Antibody Fv design against a phosphocarrier protein

The target was the phosphocarrier protein of Salisediminibacterium halotolerans, possibly a single domain of it.

Target sequence: MQLTVKTPIFGDNATKITEVAGKYPGKVLVKKDHWVVEAKSLLGLLALALQPGDTVEVELEGDVDNKVVDELVETGLFA

Starting Fv: VH: DVQLQESGPSLVKPSQTLSLTCSVTGDSININPWSWIRKFPGNRLEYMGFVLFDGTAIYNPSLKSRISITRDTSKNQYYLDLNSVTTEDTATYYCANLLFDYWGQGTLVTVSA VL: DIVLTQSPATLSVTPGNSVSLSCRASQSISSVLHWYQQKSHESPRLLIKYASTLMSGIPSRFSGSGSGTDFTLSINSVETEDFGMYFCQQSYGDTATFGGGTKLEIK

Predicted structure:
Amino acid sequence: MQLTVKTPIFGDNATKITEVAGKYPGKVLVKKDHWVVEAKSLLGLLALALQPGDTVEVELEGDVDNKVVDELVETGLFA
Amino acid sequence: DVQLQESGPSLVKPSQTLSLTCSVTGDSININPWSWIRKFPGNRLEYMGFVLFDGTAIYNPSLKSRISITRDTSKNQYYLDLNSVTTEDTATYYCANLLFDYWGQGTLVTVSA
Amino acid sequence: DIVLTQSPATLSVTPGNSVSLSCRASQSISSVLHWYQQKSHESPRLLIKYASTLMSGIPSRFSGSGSGTDFTLSINSVETEDFGMYFCQQSYGDTATFGGGTKLEIK
């Protein structure tokens, strides 16, 4: 599933993402180019240096509901 | 391909400031966050902090009053300043990206009178 | 800070045998745990990210497992090039922390 970043991801914005992903025991993987990070990892998200207009692929593994993608969009950080 | 190289003095006296430079090639420090890690005698690793793409630095709380991480994007370099050093600051200092999959070769800094 | 406790401190093994290294976190870190190898006079090398994802170029005899607080690095059929230090590291919190390391040495 592909999302577009709408706002720079750092500080409180990154924490919103970790909280959404943290509701689920399974992995929520955010992919940019060859980089793959777990959305529960604050430092991992910061390391991607996501800027408005970047596209990411979200991949879900294990016990995680597909509605997590809608929840990420509802943060206003993605489209 | 990304390469990192530490440079600076190998010997620093107690109470002085330890100052190191990391030179980055193959990527821009404007975009990615970059960090400092140190390895003490006895193989203990300590994360020190990092600098974000906007120049904001975030530090390990254990070092917060003594550490400064800055950058010069025109030179593609970032810097570590550690104030008021003691012999307990003797370590091998590494620069690395925030994902820790690219590391410099490390530079040993000895703090001794 | 999230404390990572590695055990054993030293592990002696004959090449060809298999080993498991333990890393235990002081609180749940989900799967946000990474494994590094450091040989003498070298920089740390990332082996496994997010508990179980093997990095490109790392031999398939390395594997990782675990989530929550208990994590394991497994090496099937240890080779002489595998001797050295192994560290776990977490990036779940706002400060990265490393375990104290396990030394893998020839028996």

The site centred on a helical stretch of the target containing L42, L43, G44, L46 and A47. It was flanked by strands bearing K27 and W35 to E38, and by loops bearing P8, F10, K40, S41, A49 and Q51. Binder residues carry a VH or VL prefix and unprefixed residues belong to the target, with numbering sequential along each chain. All structures and outcomes here are a model's predictions, plausible but never checked by experiment.

Round 1. VH L99D + VL S30G + VL A96P altered a leucine lying against W35 and A47, a serine against K40 and an alanine that grazed L43. Predicted affinity was lower than for the starting design, which remained the running best. The variant could not be placed reliably on the target. A carboxylate probably suited the nonpolar surroundings of VH L99 poorly.

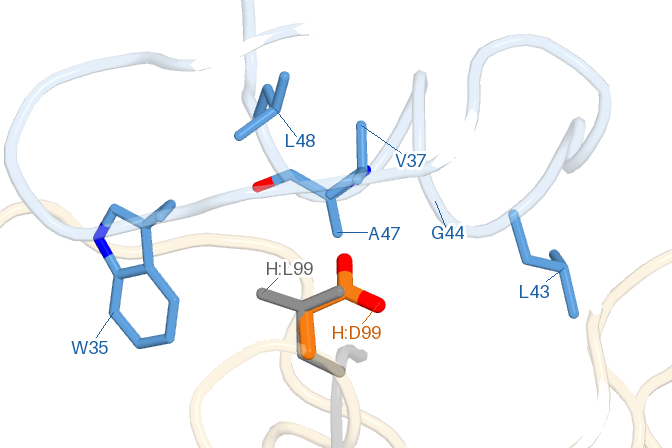
VH L99D overlaid on the earlier pose near W35, V37 and A47, with the old side chain gray, the new one orange and target residues blue. Each close-up shows one of several predicted models, with close polar atoms joined by dashes; the description keeps to bonds found in a majority of the models.

Round 2. In VH F50L + VH D54R + VL S31T, the phenylalanine had covered L43 and L46, while the aspartate only brushed F10 and the serine K27. The set lowered predicted affinity and was dropped. No dependable pose emerged, though a smaller side chain may have left the target's leucines underpacked.

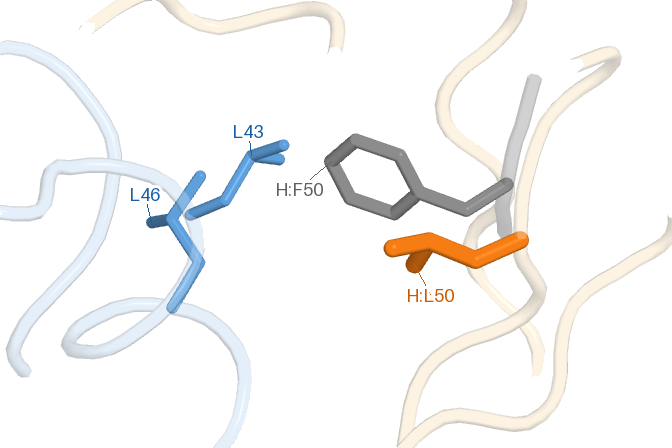
VH F50L beside target L43 and L46.

Round 3. VH F53W + VL T53E replaced a ring resting on F10 and Q51 and a threonine at the fringe of K27. Predicted affinity came out lower, and the starting design stayed. With the binding mode uncertain, there were no contacts to explain why.

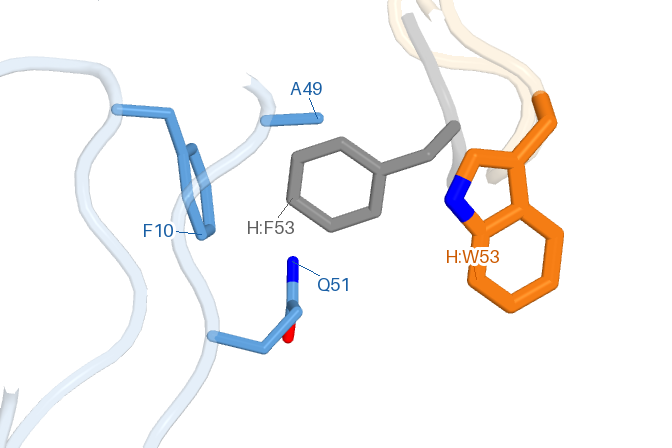
VH F53W overlaid on the earlier pose, with target F10, A49 and Q51.

Round 4. VH L98Y + VL S30K + VL Y50F came next. VH L98 had nestled among L43, L46 and A47, and VL S30 lay against K40. VL Y50 had covered V37 and E38, with hydrogen bonds to K27 and the E38 backbone. Predicted affinity was far lower, and the set was discarded. The pose was unresolved, but crowding at the helix, a lysine beside K40 and the missing tyrosine hydroxyl were all plausible costs.

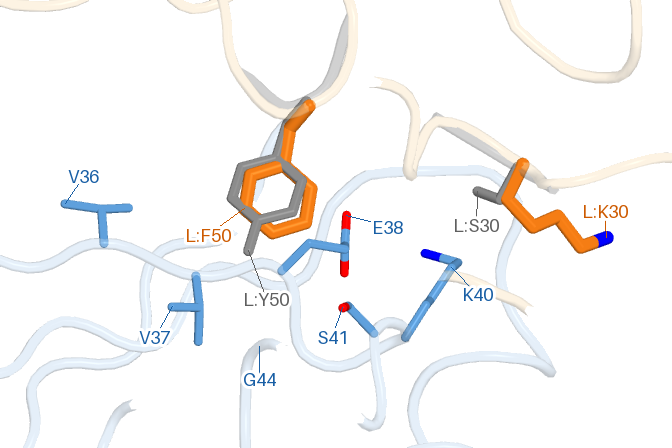
VL Y50F and VL S30K overlaid on the earlier pose, near target V37, E38 and K40.

Round 5. VH N97W + VH L99W + VL D94W put tryptophans in place of an asparagine skimming W35, the leucine on W35 and A47, and an aspartate skimming L42 and L43. The variant was set aside with lower predicted affinity. VH W99 lay on V37, G44 and A47, VL W94 reached L42, and VH W97 found no stable partner. The added bulk apparently shifted the packing without improving the fit.

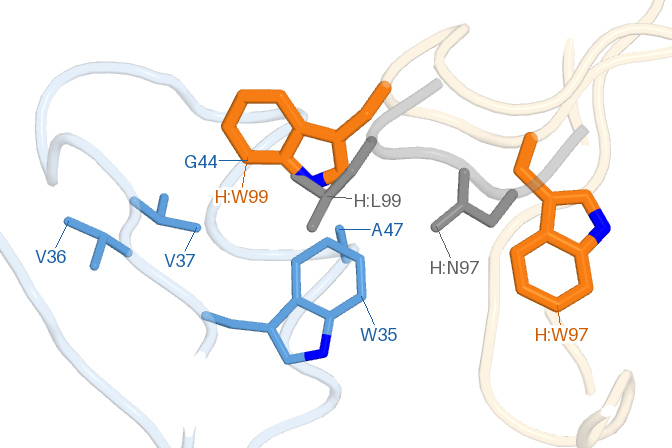
VH L99W and VH N97W, with target W35, V37, G44 and A47.

Round 6. VH D54W + VL V32Q + VL Y50Q changed the aspartate near F10, a valine against S41 and the tyrosine on V37 and E38. Predicted affinity fell far below that of the start, which was retained. No pose was trustworthy. A flexible glutamine was probably a poor substitute for a ring that both covered the strand and hydrogen-bonded to it.

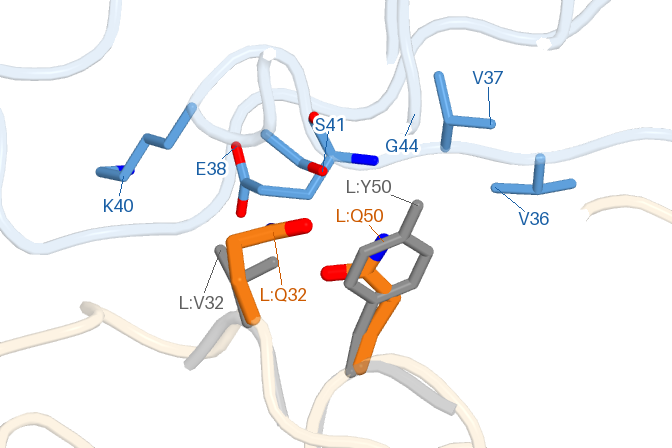
VL Y50Q and VL V32Q overlaid on the earlier pose, near target V37, E38 and S41.

Round 7. In VH N32L + VH P33Q + VH F53W, the asparagine had only grazed A49 and the proline L46 and A49, while the phenylalanine sat on F10 and Q51. Predicted affinity was higher, making this the running best. VH Q33 hydrogen-bonded to the backbone of L46 and A47, VH W53 spread across P8, F10, A49 and Q51, and VH L32 made no lasting contact. The amide probably satisfied exposed carbonyls at the helix end. Since VH F53W had also been in round 3, any benefit from the larger ring seemed to depend on the accompanying changes.

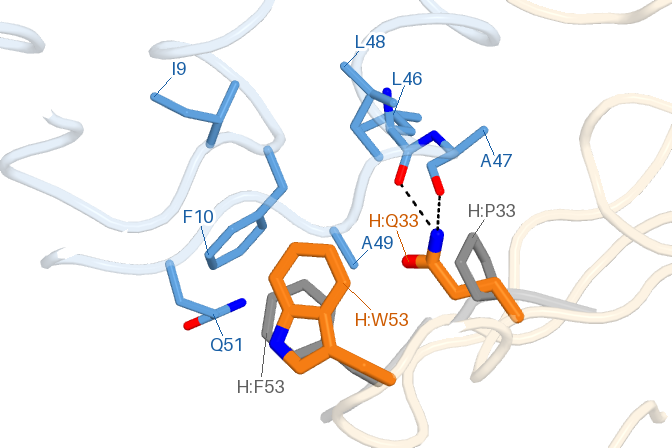
VH F53W and VH P33Q, with target F10, L46, A47, A49 and Q51.

Round 8. VL V32Y + VL S52T enlarged the valine against S41 and a serine hydrogen-bonded to K27. Much lower predicted affinity left the round 7 design in place. The model settled on no clear pose, and there may have been too little room for a ring beside S41.

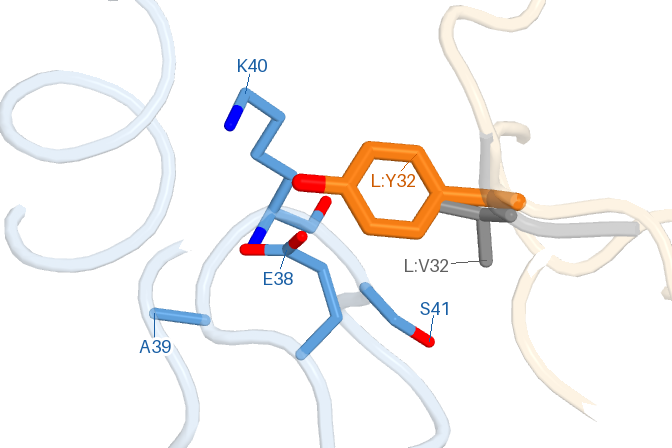
VL V32Y overlaid on the earlier pose, near target E38, K40 and S41.

Round 9. VH W53Y + VH L99Y + VL S91D changed the tryptophan spanning P8, F10, A49 and Q51, the leucine then on W35, V37 and A47, and a serine that hydrogen-bonded to S41 and touched L43. Predicted affinity dropped sharply, so none was kept. The Fv shifted: VH Y99 added G44, but VH Y53 merely brushed F10, VL D91 lacked the serine's backbone hydrogen bond, and VH Q33 lost its bonds to the helix. Those losses likely outweighed the new packing.

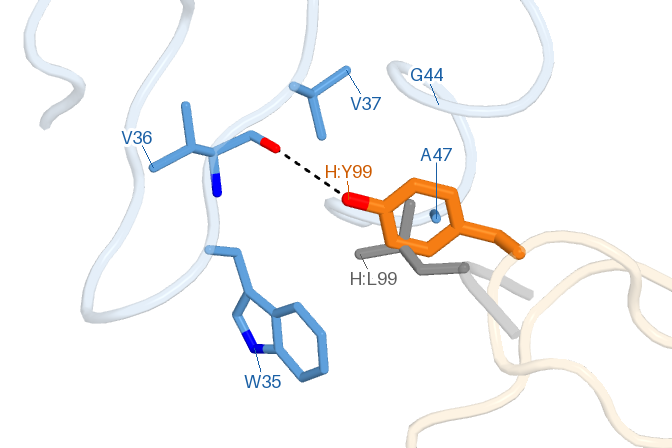
VH L99Y among target W35, V37, G44 and A47.

Round 10. VL D94E + VL T95L altered neighbours in CDR-L3, the aspartate lightly touching L42 and L43 and the threonine only L43. Predicted affinity was far higher, and the pair entered the running best. VL E94 lay against L42, whereas VL L95 had no persistent contact. VL S91 gained a backbone-to-backbone hydrogen bond with L43, and VH L98 and VH F100 closed on that same leucine, although VL K49 lost a bond to the V36 backbone. The pair may have seated the loop better against the start of the helix.

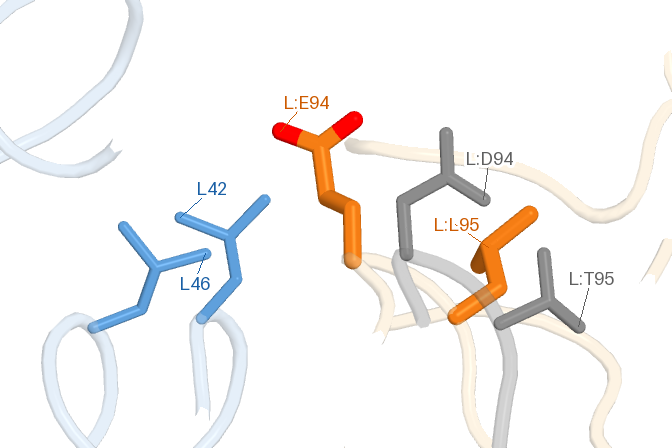
VL D94E and VL T95L, with target L42 and L46.

Round 11. VH F100V + VL S31Y + VL T53E replaced the phenylalanine on L43 and two small residues at the edge of K27. This set raised predicted affinity and was carried forward. VL Y31 lay across K27 and E38 and hydrogen-bonded to E38, while VH V100 and VL E53 held no regular contact. VH L99 moved from W35 and V37 to L43 and G44, and VH Q33 gave up its bond to A47. The tyrosine was the likeliest contributor, since its ring could cover the hydrocarbon parts of charged side chains while offering a hydroxyl.

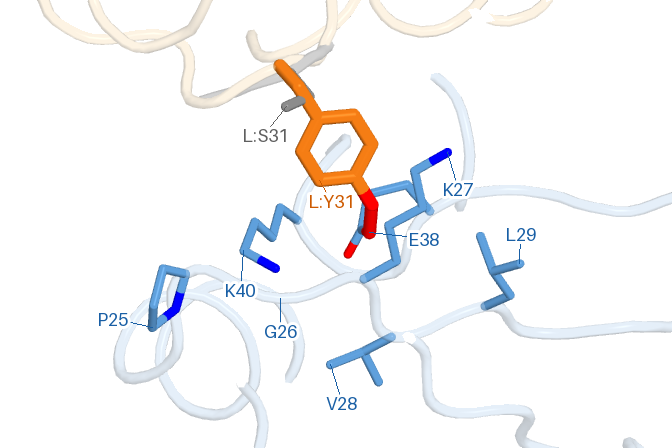
VL S31Y beside target K27, E38 and K40.

Round 12. VH L52I + VH L99F changed a leucine just reaching L46 and the leucine on L43, G44 and A47. The pair was rejected with far lower predicted affinity. VH F99 kept the same partners, VH I52 met A49, and CDR-H1 picked up W35. However, VH Q33 lost its L46 hydrogen bond, VH W53 left F10 and VH L98 left L43, suggesting that the new shapes displaced neighbouring anchors.

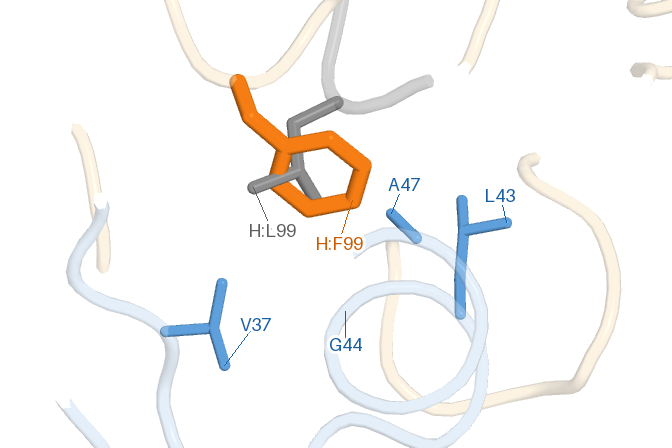
VH L99F with the old binder overlaid on the new pose, near target L43, G44 and A47.

Round 13. VH W53L + VL S91N replaced the tryptophan over P8, F10, A49 and Q51 and the serine engaging S41 and L43. Predicted affinity was much lower, and the round 11 design stood. VL N91 reproduced the serine's contacts, but VH L53 reached only A49 and Q51, and VH L99 slipped off G44. Uncovering P8 and F10 was the most evident likely cost.

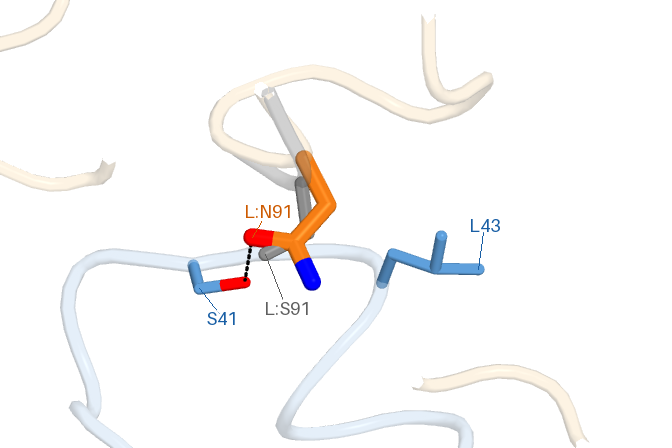
VL S91N next to target S41 and L43.

Round 14. VL S91N + VL G93I + VL E94L changed that serine again, a glycine whose backbone bonded to the L43 backbone, and the glutamate on L42. A steep fall in predicted affinity ruled the set out. VL L94 still met L42, but VL N91 kept only its backbone hydrogen bond to S41 and VL I93 lost the bond to L43. VH F50 and VH L99 also shed helix contacts. A branched residue may have prevented the close approach that glycine allowed.

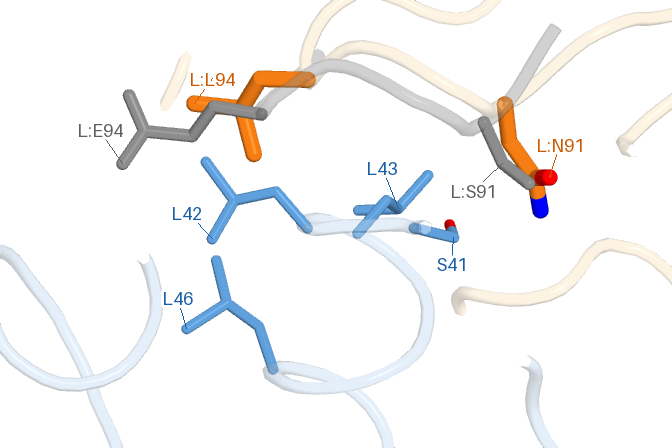
VL S91N and VL E94L, with target S41, L42 and L43.

Round 15. VH L98S + VL V32I altered the leucine among L43, L46 and A47 and the valine on S41. Predicted affinity was far lower, leaving the running best unchanged. VL I32 extended to E38 and K40, and VL E53 formed a salt bridge with K27. VH S98, however, made no sustained contact, and the VH Q33 bond to L46 disappeared. Gains at the rim apparently could not repay a gap in the hydrophobic centre.

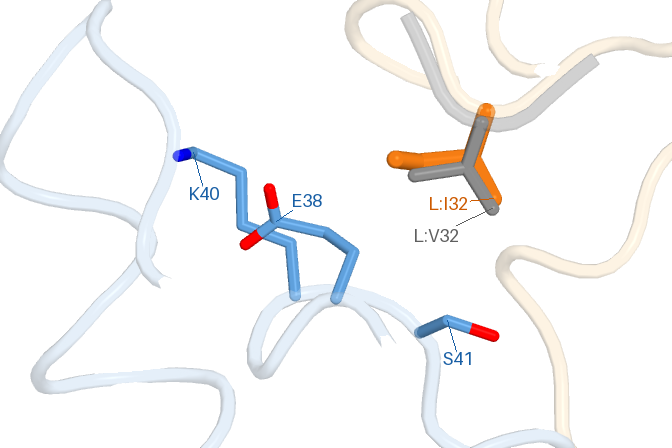
VL V32I beside target E38, K40 and S41.

Round 16. VH W53Y + VL K49Y + VL E94V changed the tryptophan on the P8 and F10 patch, a framework lysine grazing V36 and the glutamate on L42. The variant had much lower predicted affinity and was not adopted. Its placement was too uncertain to show a cause, though tyrosine had covered that patch poorly in round 9.

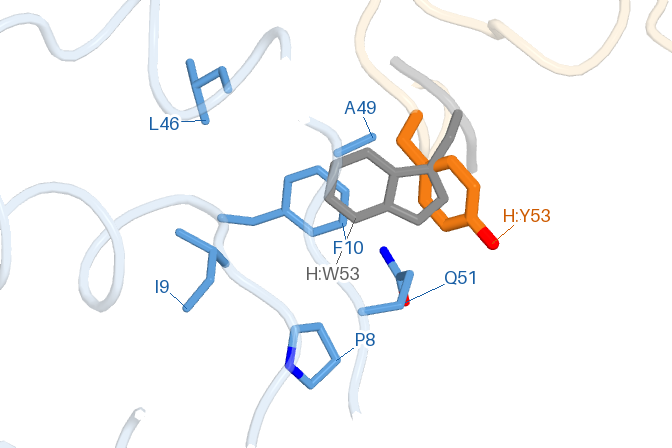
VH W53Y with target P8, F10, A49 and Q51.

Round 17. VH L99Y + VL Y31Q replaced the leucine on L43, G44 and A47 and the tyrosine on K27 and E38. Predicted affinity ended far below the running best, and the pair was dropped. No credible pose resulted. Crowding at the helix and loss of the ring over K27 could both have contributed.

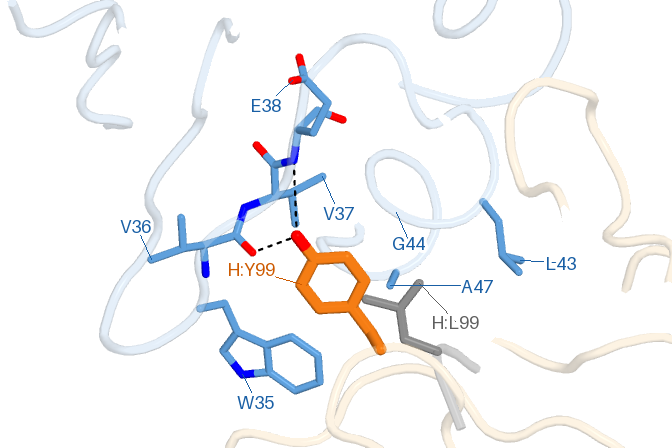
VH L99Y near target V37, L43, G44 and A47.

The best design overall came from round 11 and carried VH N32L + VH P33Q + VH F53W + VH F100V + VL S31Y + VL T53E + VL D94E + VL T95L. Its predicted affinity was far higher than the start's, and its interface was modelled with confidence.

Final Fv: VH: DVQLQESGPSLVKPSQTLSLTCSVTGDSINILQWSWIRKFPGNRLEYMGFVLWDGTAIYNPSLKSRISITRDTSKNQYYLDLNSVTTEDTATYYCANLLVDYWGQGTLVTVSA VL: DIVLTQSPATLSVTPGNSVSLSCRASQSISYVLHWYQQKSHESPRLLIKYASELMSGIPSRFSGSGSGTDFTLSINSVETEDFGMYFCQQSYGELATFGGGTKLEIK

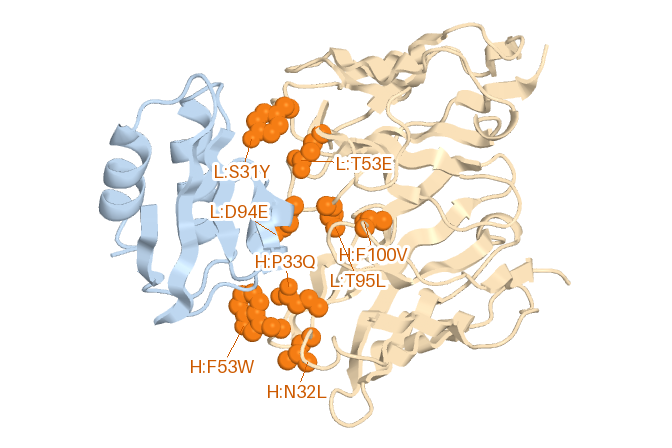
The final complex, with the target pale blue, the binder pale orange and side chains that differ from the start as orange spheres.

Every round combined changes, so the preferences at single positions remain inferences. The predictions favored a snug hydrophobic centre over L43, G44, L46 and A47, supplied by VH F50, VH L98 and VH L99. Beside it, they favored the broad ring of VH W53 over P8, F10, A49 and Q51, together with the amide of VH Q33 bonded to the L46 backbone.

On the strands, they favored VL Y31 and VL Y50, which combined packing with hydrogen bonds to E38. Around K40 to L43, they favored compact VL V32, VL S91 and VL G93, backbone hydrogen bonds from VL Y92 and VL G93, and VL E94 against L42. The predictions argued against aromatic or small polar replacements for VH L98 and VH L99, smaller substitutes for VH W53, removal of the strand-facing tyrosines, and extra bulk where the binder met S41 and L43.